User: The target is the type II toxin-antitoxin system HicB family antitoxin from a candidate division KSB1 bacterium.

Target: MNKTQAGFIVLTVIFKFEDDVWTAECKELGTATFGDTIQEAERDIQEAILLHLNTLEQVGERERFFREHDIEIYPTKPQMMHIDLPFDPGILVSQRIEPVNQLVCA

Starting nanobody, numbered sequentially: QVQLVESGGGLVQAGGSLKVSCAASGRGFRYYVLAWFRQAPGKEREFVSGIWRDGSAKYADSVKGRFTISRDNTKNTVSLQMDSLKPEDTAVYYCAASKYSTFGFYLEKAYDYWGQGTQVTVSS

Predicted structure:
């Protein structure tokens, strides 16, 4: 008898302008994409994150992946966290709080 | 957007070697995840090999040690060197590309761009 509740993970996305495109990488998941503008890269990295997480759930690999990559699921929405940022004019960092389903015993 | 065209397929005897190549047109080739899939008659299309933008590669267990994927970002090509070929490698080989580097790289649904395929036939 399992129920799902929202849990939360904290993700860090790094945007870089390189070779005339914007690249975006999610550090915790290792997923990445690129776009011609920062807005395109921002939209596309969100799609990549969702695809990654949905695929992990569908194939039953989420628990192993999160454990191997030290990804903590918080039971409530976490507070804003300080991110160490190098000052580089070509690098932007965004912190995202992503909801995920969490199994709980009923 | 990217367009993909495969070449290099053909008939080869078991134990032989063959190289298939895929030419890409469009911007941003060096940032795509590139993959080869194959489909034998009457079977579902299956992942063969993939290569990420940093050059790292993954292989299906059935081809590890026999196949080598490579990419040339100067010529916008991805290639699959196939050695020690077996009759079970007979299939149409498809080149695929995705803007996303993500966990599901071995699944068809991760790839939005596909070539037309090239036939590889391995005879006994």
């Amino acid at each position: 008898m399992n129920k799902t509740q929202a849990g939360f993970i904290v993700l860090t996305v790094i945007f870089k302008f390189e070779d005339d495109v914007w690249t975006a990488e999610c550090k915790e998941l290792g997923t990445a994409t690129f776009g011609d503008t920062i807005q395109e890269a921002e939209r596309d990295i969100q799609e990549a994150i969702l695809l990654h997480l949905n695929t992990l759930e569908q194939v039953g690999e989420r628990e192993r992946f999160f454990r191997e990559h030290d990804i903590e699921i918080y039971p409530t929405k976490p507070q804003m966290m300080h991110i160490d940022l190098p000052f580089d004019p070509g690098i932007l960092v965004s912190q995202r709080i992503e909801p995920v389903n969490q199994l709980v015993c009923a | 957007q990217v367009q993909l065209v495969e070449s290099g397929g053909g008939l080869v005897q078991a134990g032989g070697s063959l190289k298939v190549s895929c030419a890409a047109s469009g911007r941003g080739f060096r940032y795509y995840v590139l993959a080869w899939f194959r489909q034998a008659p009457g079977k579902e299309r299956e992942f063969v090999s993939g290569i990420w933008r940093d050059g790292s590669a993954k292989y299906a267990d059935s081809v590890k040690g026999r196949f080598t994927i490579s990419r040339d970002n100067t010529k916008n090509t991805v290639s699959l060197q196939m050695d020690s070929l077996k009759p079970e490698d007979t299939a149409v080989y498809y080149c695929a590309a995705s803007k996303y580097s993500t966990f599901g790289f071995y699944l068809e649904k991760a790839y939005d761009y596909w070539g037309q395929g090239t036939q590889v036939t391995v005879s006994s």

Advisor: All structures and changes in binding here are computed predictions, unconfirmed by measurement.

User: Categorise G104→V in the nanobody's CDR3: affinity-enhancing, affinity-reducing or affinity-neutral.

Advisor: Affinity-reducing, by prediction. Glycine only grazes the target's helical T55. Valine rests against it, but the binder's T102 and F103 lose hydrogen bonds to target H52, suggesting that a side chain here displaces the loop.

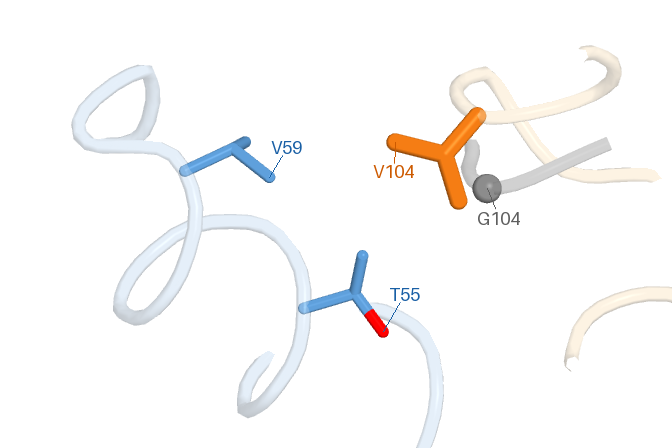
G104→V beside target T55 and V59, with the old side chain gray, the new one orange and target residues blue. Each close-up shows one of several predicted models, with close polar atoms joined by dashes; the text counts only contacts that most of the models share.

User: Tell me if Y31→R in CDR1 compromises binding.

Advisor: It doesn't; it strengthens predicted binding, and this variant becomes the parent sequence. Arginine keeps tyrosine's contacts with target V21 and F34, though not T23. It turns a hydrogen bond with the target's acidic D19 into a salt bridge and bonds to the neighbouring E18 backbone. CDR3 contacts also shift, so the gain may have several sources.

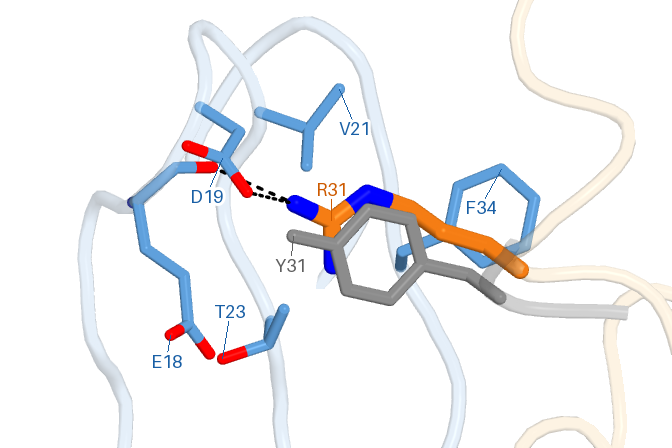
Y31→R among target E18, D19, V21, T23 and F34.

User: Y100→W, S101→N, F103→G and G104→L together in CDR3: good idea or bad idea for binding?

Advisor: Bad idea; predicted binding drops sharply. In the parent sequence, this stretch spans a target strand and helix. The variant cannot be placed reliably, so no single mutation can be blamed.

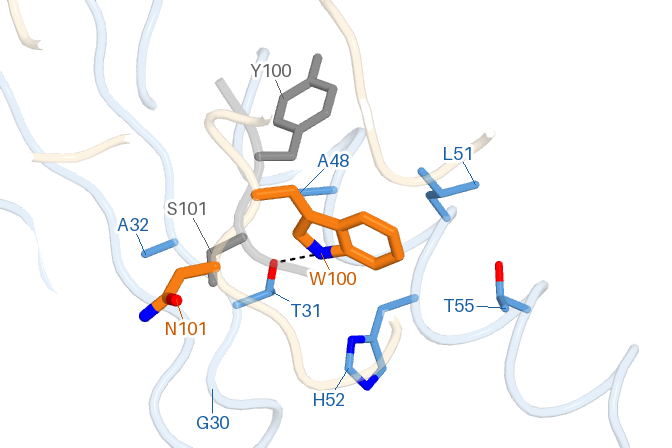
Y100→W and S101→N near target T31, A32, A48, L51 and H52.

User: Is G104→S an upgrade?

Advisor: No, a large predicted downgrade. Serine makes fuller contact with target T55, but the binder's T102 loses its hold on target A48 and L51, and its F103 loses the hydrogen bond to target H52. Even a small side chain seems to disturb this loop.

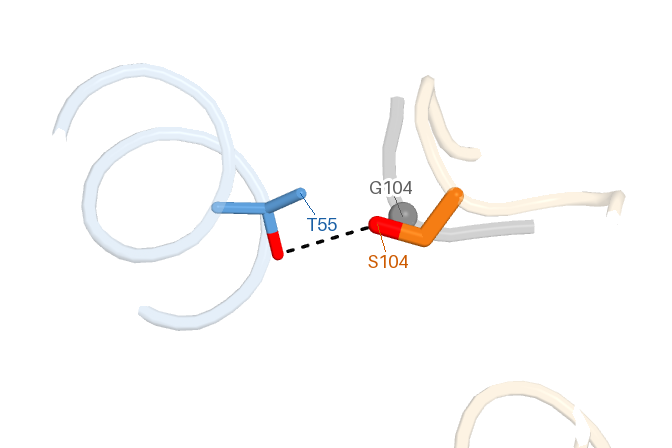
G104→S beside target T55.

User: Does a variant with S101→D, T102→G, F103→I and K109→G bind more tightly than the parent sequence?

Advisor: No, far less tightly in the prediction. The original CDR3 residues engage the target's A32 and its helical surface from A48 to E61. No trustworthy arrangement emerges for their replacements, leaving the cause unresolved.

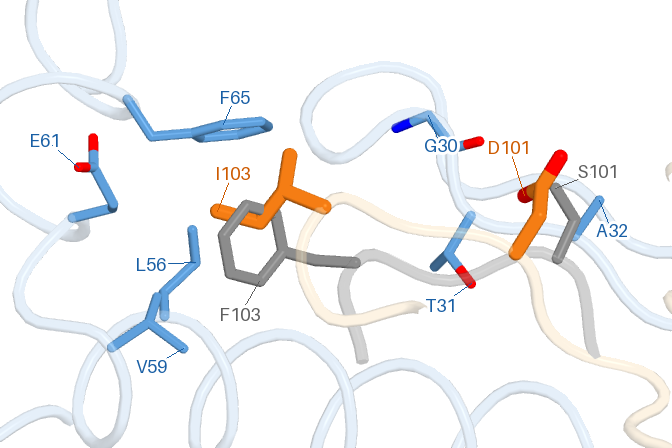
F103→I and S101→D near target T31, A32, L56, V59 and E61.

User: Pick the word for binding with R30→H in CDR1: stronger or weaker?

Advisor: Neither; it is predicted to be about equal, so R30 stays. Histidine gives up the salt bridge to D19 in a target loop. The binder's R31 gains a hydrogen bond to that residue's backbone, which may compensate.

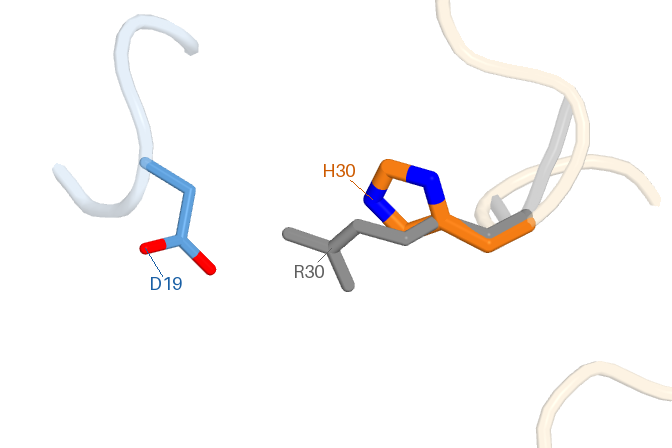
R30→H beside target D19.

User: Categorise the effect of R31→H on affinity.

Advisor: Affinity-neutral as modelled, and R31 stays. Histidine still lies against target V21 and F34 but loses the links to E18 and D19. Those links therefore seem dispensable, and may not explain arginine's advantage over tyrosine.

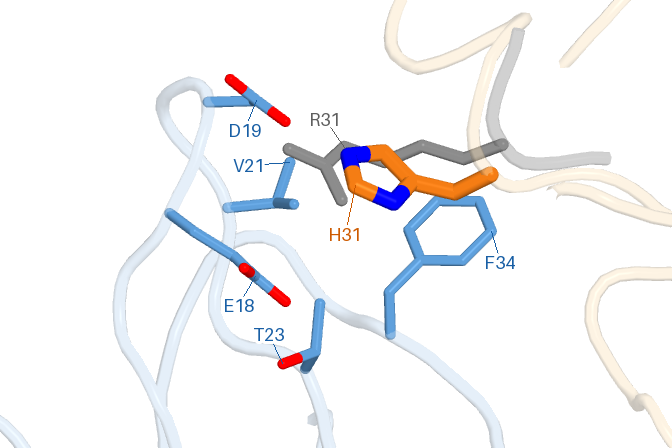
R31→H among target E18, D19, V21, T23 and F34.

User: Tell me if F103→I alone compromises binding.

Advisor: Yes, predicted binding is compromised. Isoleucine keeps contact with target H52, T55 and L56, but misses V59 and E61, and its backbone no longer bonds to H52. The larger aromatic ring probably covers this helical patch better.

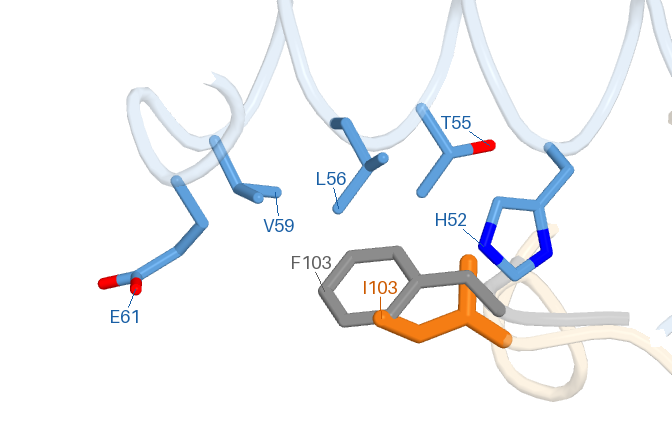
F103→I against target H52, T55, L56, V59 and E61.

User: T102→S: good idea or bad idea?

Advisor: Bad idea; computed binding drops. Serine still touches target L51 but loses the hydrogen bond to the target's A48 backbone. Threonine's extra methyl group may help orient its hydroxyl.

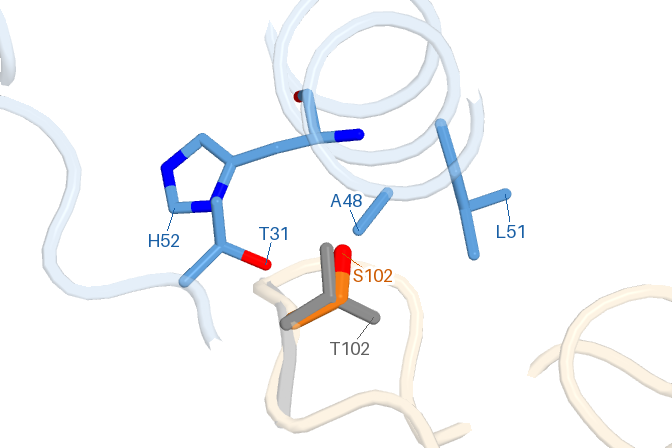
T102→S near target T31, A48, L51 and H52.

User: Is A110→V in CDR3 an upgrade?

Advisor: Yes, a predicted upgrade, and it joins the parent sequence. Alanine hardly reaches L51 on the target helix, whereas valine settles against it, plausibly burying more hydrophobic surface.

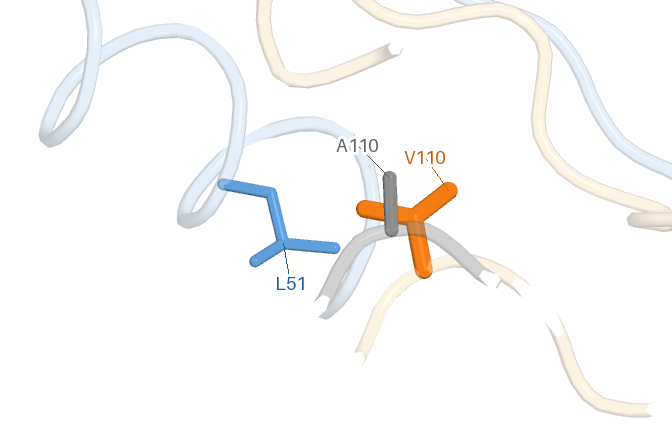
A110→V beside target L51.

User: Does the S101→N variant bind more tightly than the parent sequence?

Advisor: No, about as tightly by prediction, so it is not adopted. Both residues touch target A32 and form a backbone-to-backbone hydrogen bond with it, which needs no particular side chain.

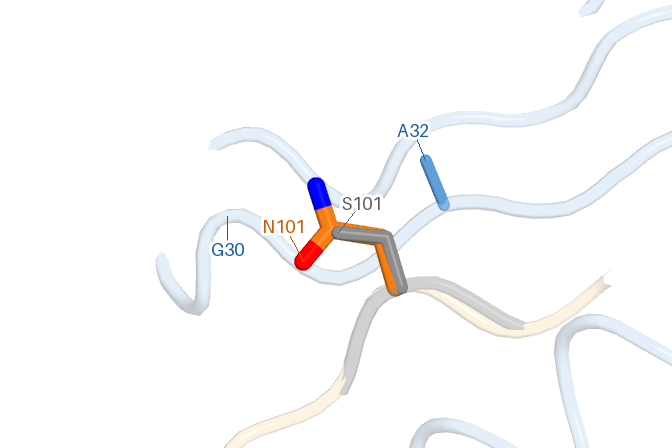
S101→N near target G30 and A32.

User: Pick the word for G104→V on this parent sequence: stronger or weaker?

Advisor: Weaker, as modelled. Valine again leans on target T55, while the binder's T102 loses its bonds to the target backbone at A48 and H52. The loop probably needs glycine's compactness or backbone freedom.

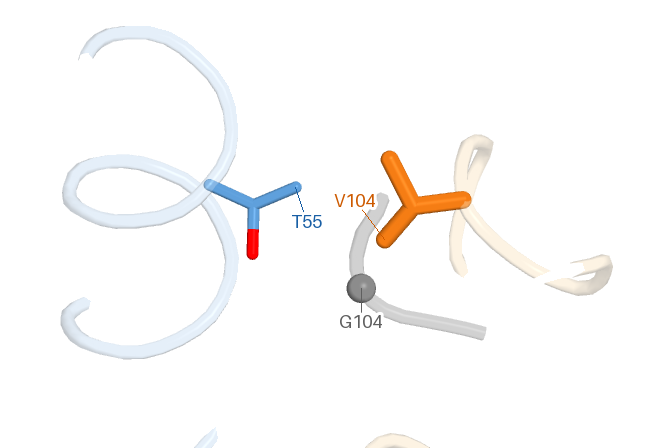
G104→V beside target T55.

User: Categorise the effect of Y100→F on affinity.

Advisor: Affinity-neutral in the prediction, so Y100 stays. Either ring sits against target T33, D44, E47 and A48, suggesting that the hydroxyl adds little.

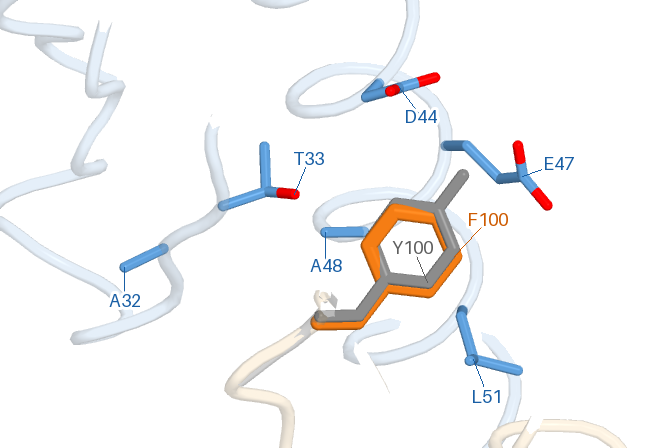
Y100→F among target T33, D44, E47, A48 and L51.

User: Tell me if combining R31→L, R53→Q, K99→R and Y100→G compromises binding.

Advisor: Yes, predicted binding is severely compromised. In the parent sequence, R53 in CDR2 makes no lasting contact, but R31 pairs with target D19, K99 in CDR3 pairs with target E40 and D44, and Y100 supplies a ring. The variant's placement is too uncertain to show which change matters.

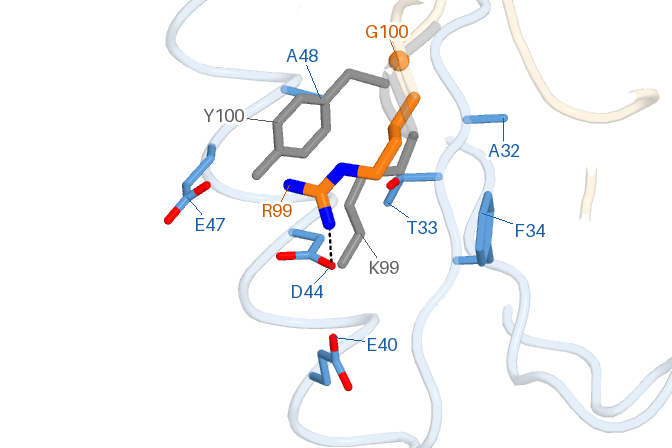
K99→R and Y100→G near target T33, F34, E40, D44 and E47.

User: T102→H: good idea or bad idea?

Advisor: Bad idea; expected affinity falls. Threonine bonds to the target backbone at A48 and H52, while histidine finds no stable contact. The binder's K99 also loses its backbone bond to target T33, so the bulky ring may shift the loop.

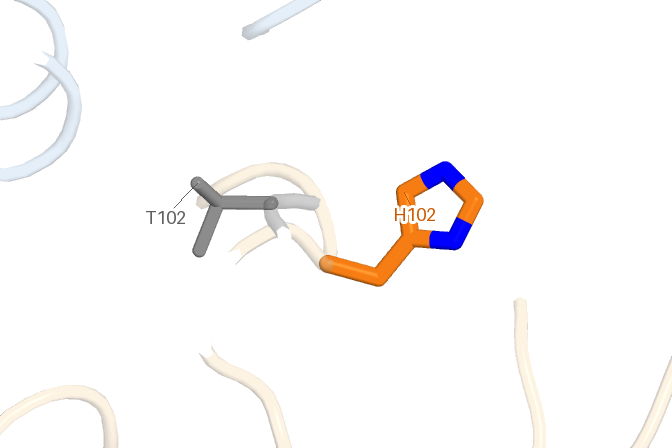
T102→H, with the old binder laid onto the new pose and no target residue close enough to draw.

User: Is the combination of G28→N, S101→N, L107→Q and D112→H an upgrade?

Advisor: Yes, a predicted upgrade, and all four enter the parent sequence. In CDR1, N28 reaches target F34, where glycine had no steady contact. In CDR3, Q107 hydrogen-bonds to target T55, which leucine only brushed. The binder's N101 keeps serine's contacts, its position 112 still makes no lasting contact, and its K99 loses a bond to the target's F34 backbone. The new contacts may explain the gain, but neither is tested alone.

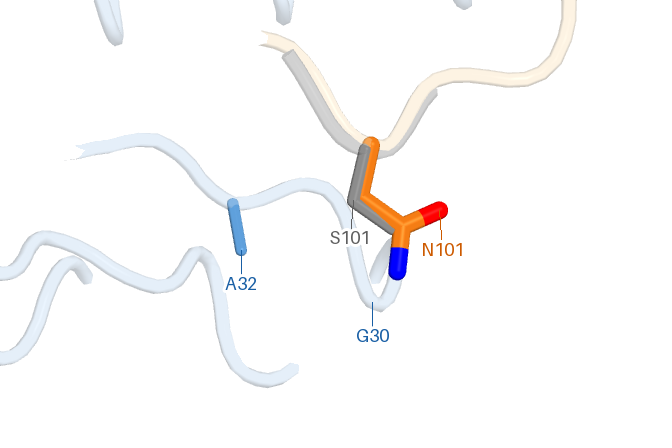
S101→N near target G30 and A32.

User: Does the K99→I variant bind more tightly than the parent sequence?

Advisor: No, less tightly as modelled. Isoleucine keeps the backbone bond to target T33 and touches F34 and D44, but cannot form lysine's salt bridges with target E40 and D44. This acidic patch appears to favor a positive charge.

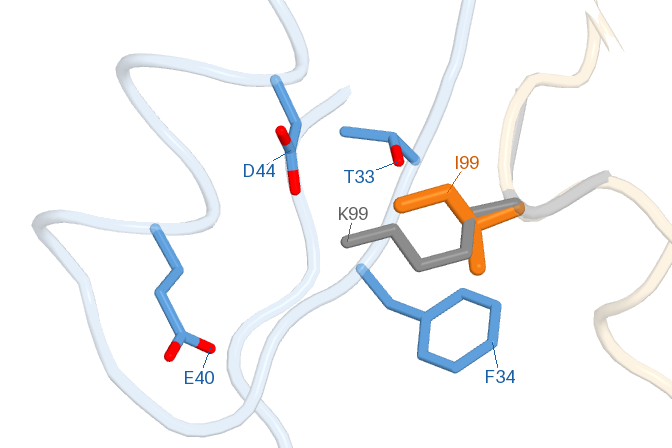
K99→I near target T33, F34, E40 and D44.

User: Pick the word for binding with R31→N: stronger or weaker?

Advisor: Neither; predicted binding is about equal, and R31 stays. Asparagine keeps only the contact with target F34, losing V21 and the D19 salt bridge. The contacts do not explain why that costs so little.

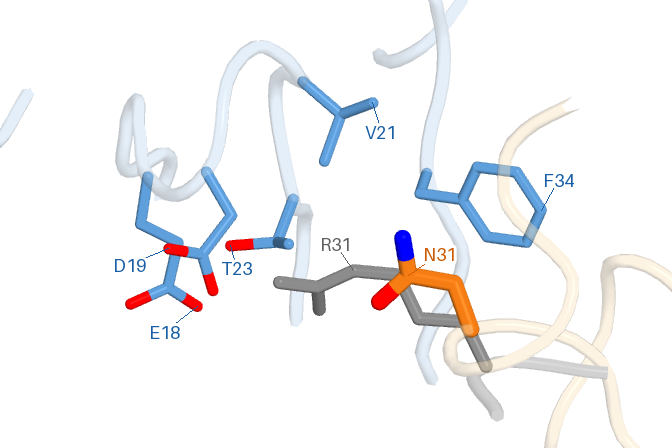
R31→N among target E18, D19, V21, T23 and F34.

User: Categorise the effect of T102→Q on affinity.

Advisor: Affinity-reducing, by prediction. Glutamine touches target T31 and H52 but loses threonine's hydrogen bonds to the target backbone at A48 and H52. Its polar group probably sits too far out to replace the hydroxyl.

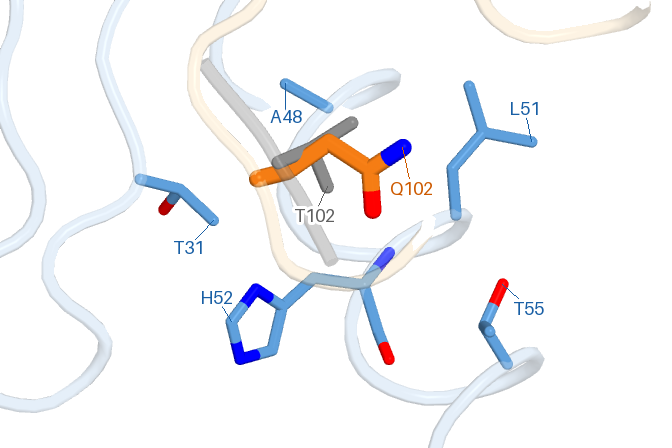
T102→Q near target T31, A48, L51, H52 and T55.

User: Which design is best overall?

Advisor: The one carrying G28→N, Y31→R, S101→N, L107→Q, A110→V and D112→H, which is predicted to bind far better than the start.

Final design: QVQLVESGGGLVQAGGSLKVSCAASGRNFRRYVLAWFRQAPGKEREFVSGIWRDGSAKYADSVKGRFTISRDNTKNTVSLQMDSLKPEDTAVYYCAASKYNTFGFYQEKVYHYWGQGTQVTVSS

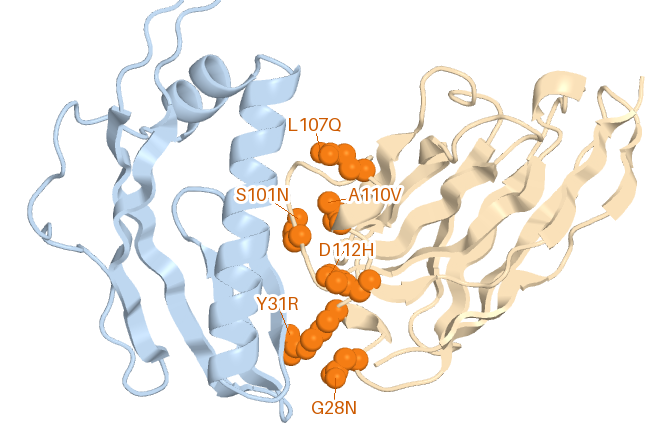
The final complex, with the target pale blue, the binder pale orange and side chains that differ from the start as orange spheres.

User: What does this target want from a binder?

Advisor: The predictions favor a CDR3 that spans the target's strand and helical surface. That means a positive K99 facing target E40 and D44, an aromatic ring at binder position 100, T102 bonding to the target's helix backbone, and F103 covering the patch around target L56 and V59. Hydrophobic V110 suits target L51, while the binder's N28 and Q107 are supported only as part of a combination.

There is more latitude at binder position 101, which takes serine or asparagine, and in CDR1, where histidine or asparagine can replace R31 against target F34. The predictions argue against replacing the binder's G104, swapping its T102 for smaller or larger residues, trimming its F103 ring or removing its K99 charge. Changing several of these core residues at once gives large predicted losses.